# Minibinder contacts on an AP complex mu/sigma subunit domain

The target was an AP complex mu/sigma subunit domain-containing protein from Opisthokonta. The site lay where its strands meet a helix and the loop leading into that helix. All structures and binding outcomes here were computed, not measured.

Target sequence: MIYCIIGFNTNGENRFYRTYSEIDIEEVKSHFNNKSVSIRYLKNYNAVFHRYANMVIAVCVDKEENLLLVGTIINRLMQTFDLLISNICELNFVYALDRIYEVIDRFIMDGKIIEMEPIKLANALNNE

Starting binder, 63 residues: MTKAEKLAFVKENRDDFDKVMAEVKERFGKGDNGFDKFLREAAEQDEEAQELLESFVAFTISR

The binder used its third and fourth helices. Helix 3 lay mainly against the target's loop and helix from K63 to L68, while helix 4 ran from the target's V37, I39 and Y41 across to G71 and N75. Each mutant was made from the working design, the best binder so far, and compared with it.

## Helix 4 and the target's strands

The first mutant combined L to G at position 53, F to E at position 56 and T to H at position 60. Predicted target engagement fell sharply, and no reliable pose emerged. Binder L53 had packed on target I39 and Y41, T60 had rested on target G71, and F56 had grazed target L68. Glycine removes a side chain and tends to destabilize helices, while glutamate is a poor partner for leucine, so either could have contributed.

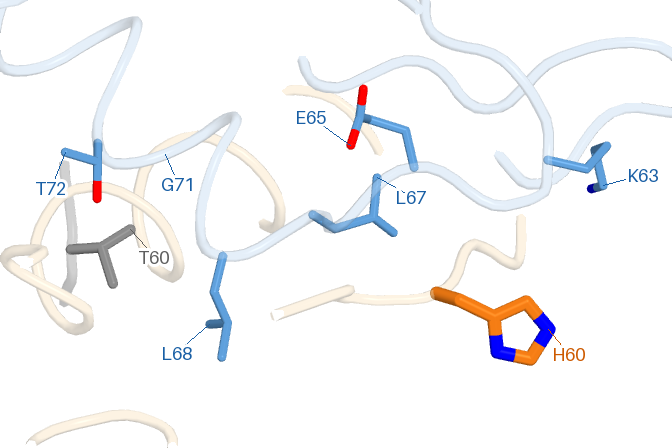
T to H at position 60, overlaid on the earlier pose near target L68, G71 and T72, with the old side chain gray, the new one orange and target residues blue. These views use one predicted model apiece and draw its polar contacts as dashes; the text counts only contacts that most of the models share.

With D to Q at position 36, E to F at position 54 and R to E at position 63, the mutant looked like a much worse binder in the prediction. It had no dependable placement. Binder D36 had hydrogen-bonded to the backbone of target L67 and L68. Binder E54 had formed a salt bridge with target K35 and a hydrogen bond to the backbone of target I39, and phenylalanine can do neither. Binder R63 had only brushed target N75 and Q79.

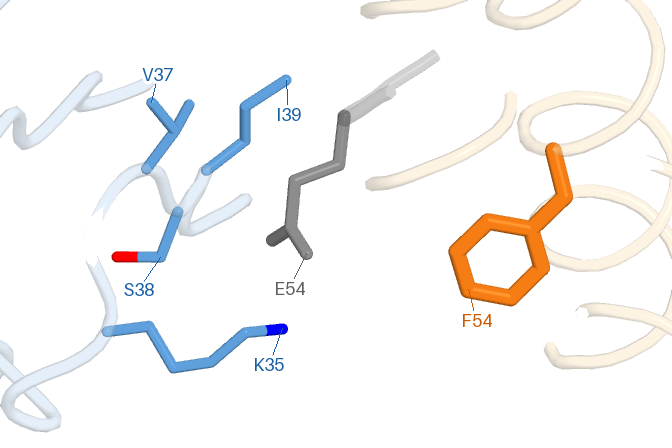
E to F at position 54, overlaid on the earlier pose beside target K35, S38 and I39.

## Polar contacts with the target's backbone

After D to V at position 36, R to Y at position 40 and E to H at position 54, the modelled interaction was severely undermined. Binder R40 had hydrogen-bonded to the backbone of target K63, E64 and E65, where carbonyl oxygens would suit a positive group. Charged backbone partners on both helices were removed together, which may explain why the pose became uncertain.

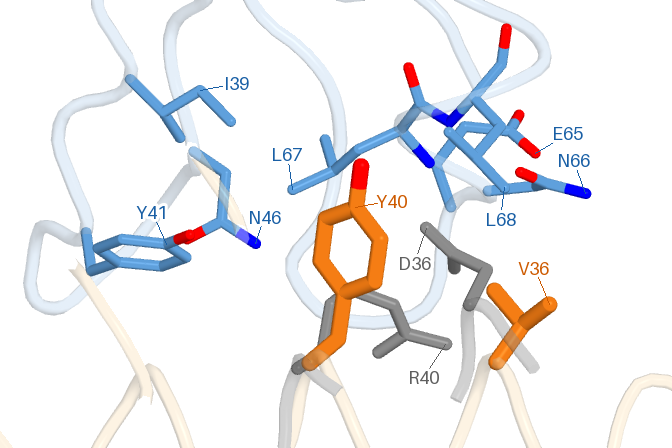
R to Y at position 40 and D to V at position 36, overlaid on the earlier pose near target E65, N66, L67 and L68.

A mutant carrying R to M at position 40, E to T at position 54 and R to K at position 63 was predicted to underperform the working design badly. Its position on the target was unresolved. Methionine cannot donate the hydrogen bonds that binder R40 made to the target loop, and threonine lacks both the reach and the charge that binder E54 offered target K35.

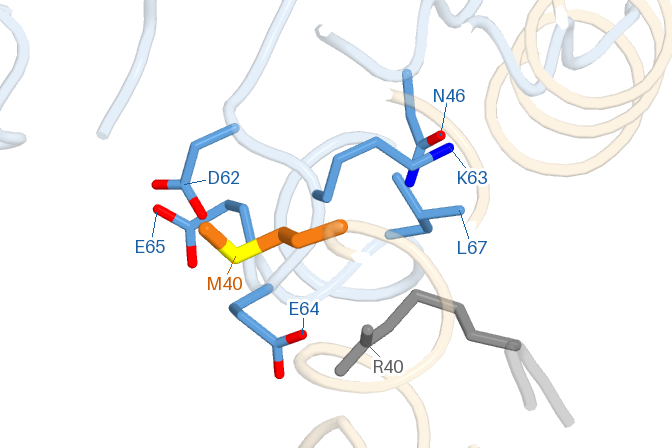
R to M at position 40, overlaid on the earlier pose beside target K63, E64 and E65.

The likely effect of F to Y at position 35, E to K at position 54 and A to M at position 58 was much weaker predicted binding, with no trustworthy complex. Lysine put a positive charge where the binder had paired with target K35. The other mutations enlarged binder residues that had packed on target L68 and V37, respectively, so repulsion and crowding were both plausible.

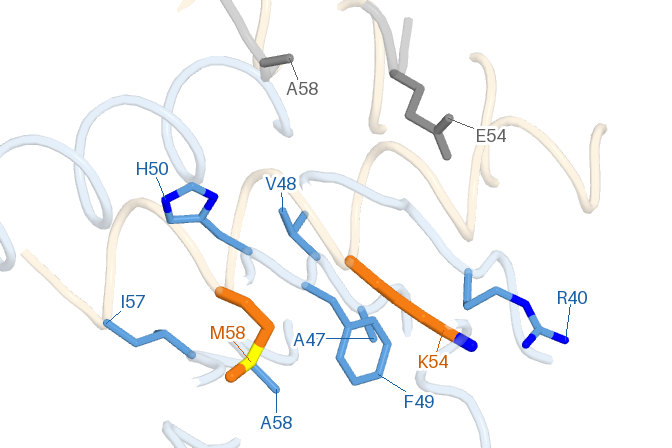
E to K at position 54 and A to M at position 58, overlaid on the earlier pose with target R40, V48, F49 and H50.

## Packing across the strands and helix

With Q to I at position 50, L to M at position 53 and E to L at position 54, the modelled complex seemed far more loosely bound and lacked a settled arrangement. The original binder residues had lain along target S38, I39 and Y41. An entirely hydrophobic set might seem suited to that stretch, but it gave up the salt bridge and backbone hydrogen bond of binder E54.

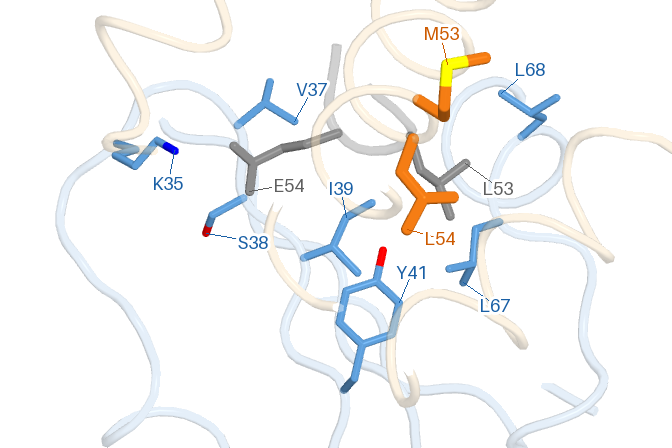
E to L at position 54 and L to M at position 53, overlaid on the earlier pose near target K35, I39 and Y41.

Combining F to L at position 35, L to V at position 53 and I to T at position 61 greatly reduced predicted engagement. No convincing pose remained. Binder I61 had nestled among target V37, H50, G71 and I74, and threonine is smaller and more polar. All three side chains shrank, suggesting too little hydrophobic bulk across the interface.

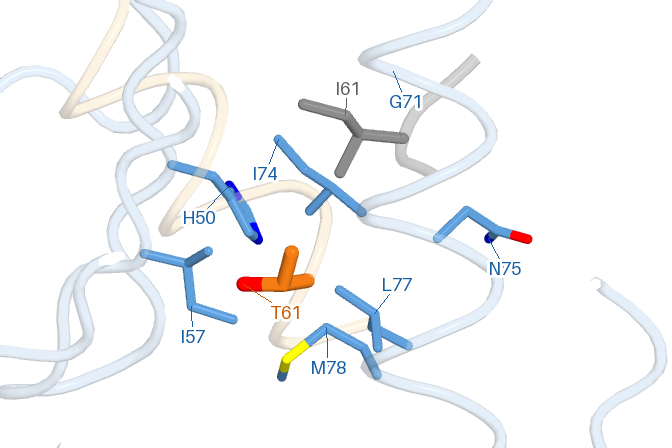
I to T at position 61, overlaid on the earlier pose among target H50, G71, I74 and N75.

The mutant with D to M at position 32, R to K at position 40 and T to Q at position 60 looked like a better binder in the prediction. Binder D32 had made no lasting contact, whereas M32 packed on target L68. Binder K40 kept the backbone hydrogen bonds to target K63 and E65, though it lost E64. Binder Q60 still covered target G71 and also reached L68 and hydrogen-bonded to T72. The added contacts may have driven the gain, but no mutation was tested alone. All three were carried into the new working design.

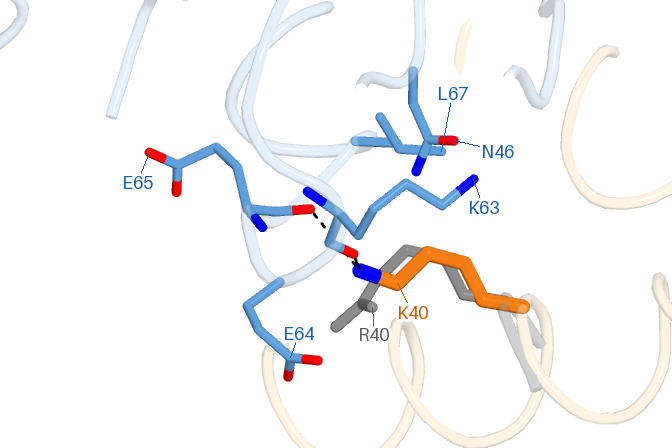
R to K at position 40, beside target K63, E64, E65 and L67.

After V to F at position 57, I to L at position 61 and R to Q at position 63, the predicted interaction was heavily undermined, leaving the placement in doubt. Binder V57 had sat against target I39, L67 and L68, where a phenyl ring may have been too large. Leucine at binder position 61 preserved size but moved the branch point, which can matter in a close fit.

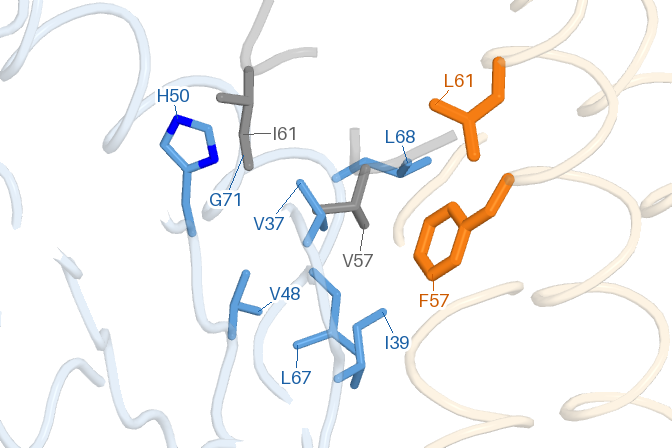
V to F at position 57 and I to L at position 61, overlaid on the earlier pose among target V37, I39, H50 and L67.

The combination of E to M at position 54, F to Y at position 56 and R to A at position 63 was computed to perform far below the working design. It produced no credible pose. Binder F56 and R63 had been marginal contacts, so the missing carboxylate opposite target K35 was the most natural suspect.

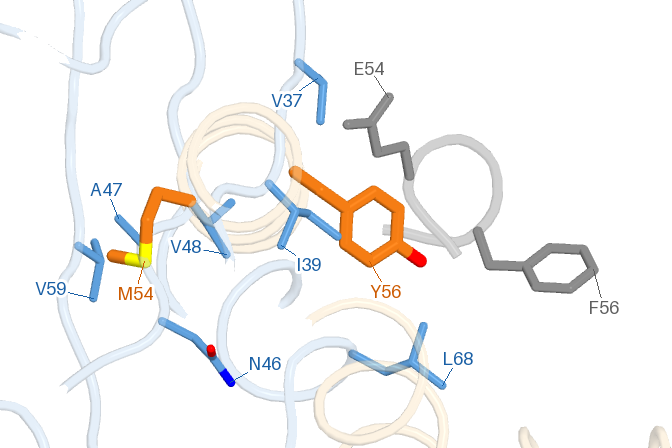
E to M at position 54 and F to Y at position 56, overlaid on the earlier pose with target V37, I39 and L68.

## Helix 3 and the surface around target L67

D to E at position 36, A to V at position 43 and F to Y at position 56 were together expected to make binding much weaker. The binder could not be placed reliably. In the working design, binder D36 packed on target N66 and hydrogen-bonded to the backbone of L67, while A43 only skimmed target Y41. Glutamate kept the charge but added a carbon, hinting that length mattered at position 36.

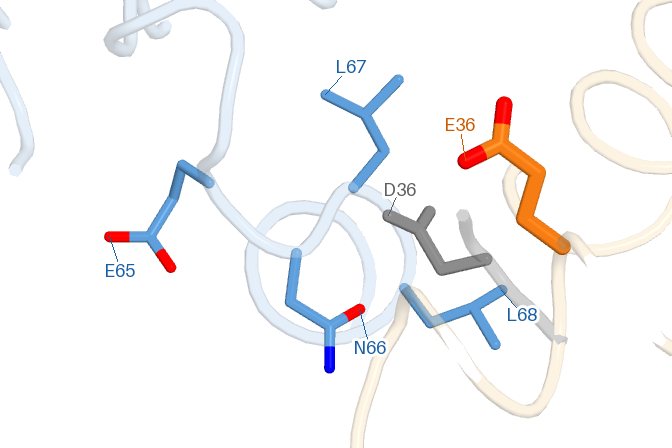
D to E at position 36, beside target N66, L67 and L68.

With F to I at position 35, A to L at position 43 and V to A at position 57, the predicted complex seemed much looser, and its geometry was uncertain. Binder F35 and V57 had both packed on target L68. Trimming them may have left gaps that a larger residue out by target Y41 could not offset.

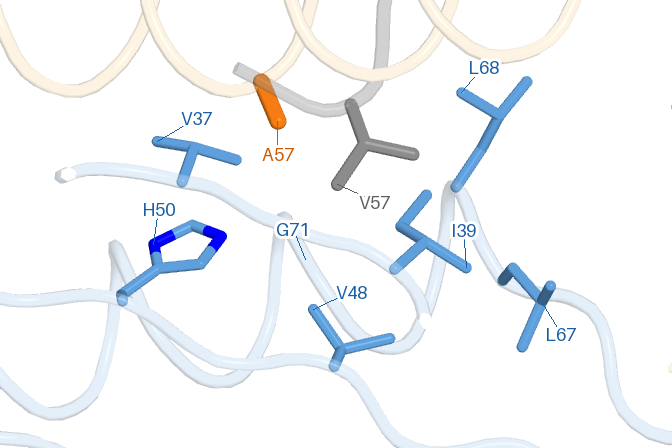
V to A at position 57, near target I39, L67 and L68.

D to G at position 36, K to I at position 40 and R to Y at position 63 cut predicted engagement steeply, with no clear pose. Neither glycine nor isoleucine has a side chain that can hydrogen-bond. Helix 3 therefore probably lost its hold on the target backbone at K63, E65 and L67.

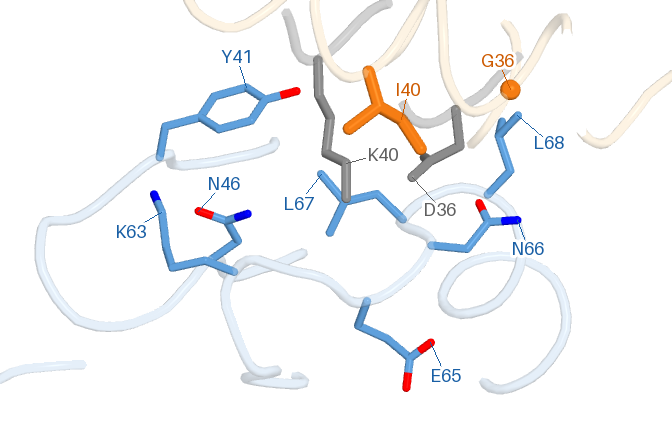
K to I at position 40 and D to G at position 36, near target K63, E65, N66 and L67.

## Helix 4 from target K35 to N75

A mutant with K to S at position 40, E to M at position 54 and Q to N at position 60 looked like a far poorer binder in the model, which found no secure placement. Serine and asparagine are polar, but may have been too short to reach the target loop and target T72, respectively. Methionine again removed the partner of target K35.

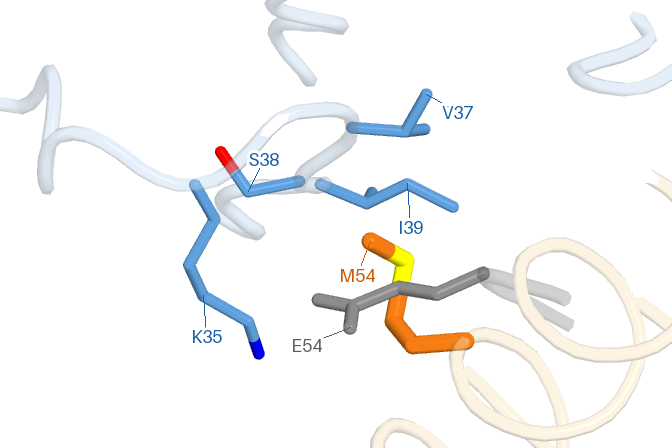
E to M at position 54, overlaid on the earlier pose beside target K35, S38 and I39.

Following E to Y at position 54, I to L at position 61 and S to K at position 62, the computed interaction was greatly weakened and the pose became unreliable. Binder S62 had only lightly touched target N75. The likelier causes were the lost salt bridge to target K35 and altered packing near target H50 and I74.

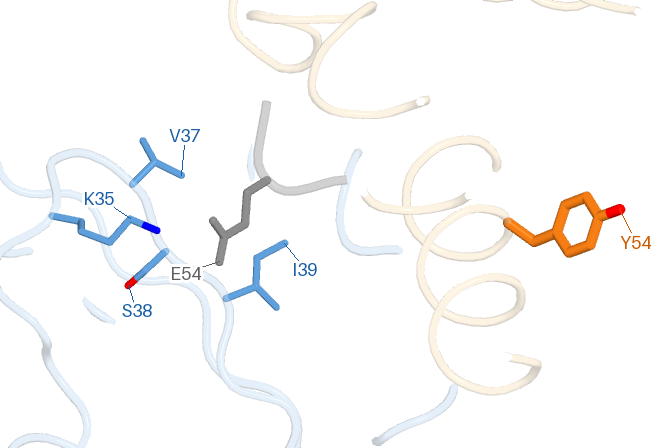
E to Y at position 54, overlaid on the earlier pose beside target K35, V37 and I39.

With K to M at position 30, A to S at position 49 and L to Y at position 53, the binder was predicted to outperform the working design by a wide margin. Binder positions 30 and 49 made no persistent target contact before or after. Binder L53 had been packing on target I39, Y41 and L68, whereas Y53 lay on I39 and L67. Target L68 also lost binder V57, but gained packing from binder D36 and L39, plus a backbone hydrogen bond from D36. The aromatic ring may have seated the helices better, although indirect effects of the other mutations could not be excluded. All three were kept.

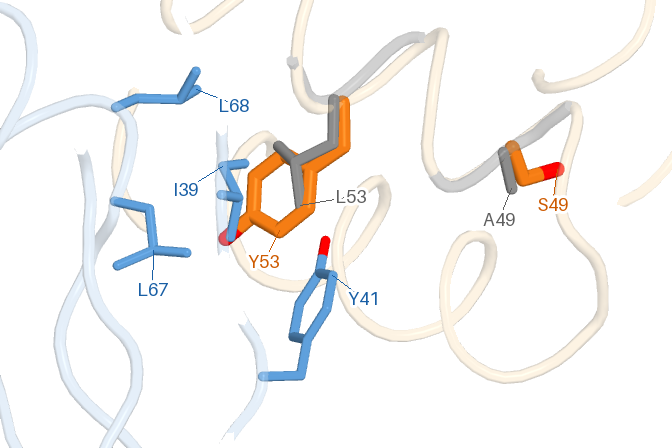
L to Y at position 53 and A to S at position 49, with target I39, Y41, L67 and L68.

## The whole interface

That mutant was the best design overall, with a confidently modelled interface and far better predicted binding than the start. It carried M30, M32, K40, S49, Y53 and Q60.

Final binder: MTKAEKLAFVKENRDDFDKVMAEVKERFGMGMNGFDKFLKEAAEQDEESQELYESFVAFQISR

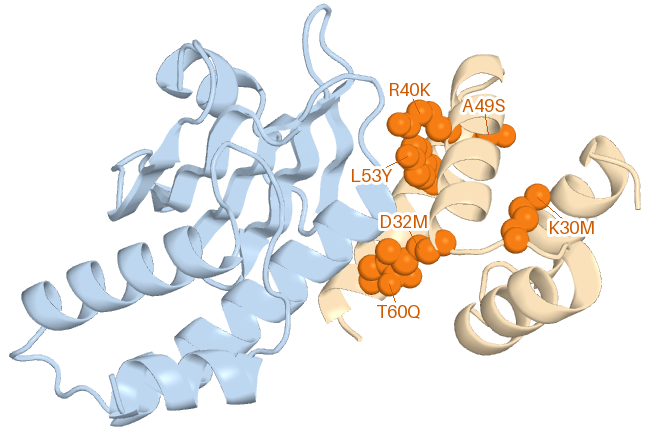
The final complex, with the target pale blue, the binder pale orange and side chains that differ from the start as orange spheres.

Because mutations always came in groups, the preferences at individual positions remained inferences. The predictions favored hydrophobic cover for target L68 from binder M32, F35 and L39, and an aromatic Y53 against target I39 and L67. They also favored a compact V57 on that same pair, a small A58 on target V37, and a branched I61 among target V37, H50, G71 and I74.

Around that packing, they favored polar side chains of the right charge and length: binder D36 for the backbone of target L67 and L68, lysine or arginine at position 40 for the target loop, E54 for target K35 and the I39 backbone, and Q60 for target T72. Every mutant that replaced binder D36 or E54 fared much worse. The changes to avoid, on these predictions, were losing those acids, removing the positive charge at position 40, shrinking the hydrophobic contacts, and reshaping V57 or I61.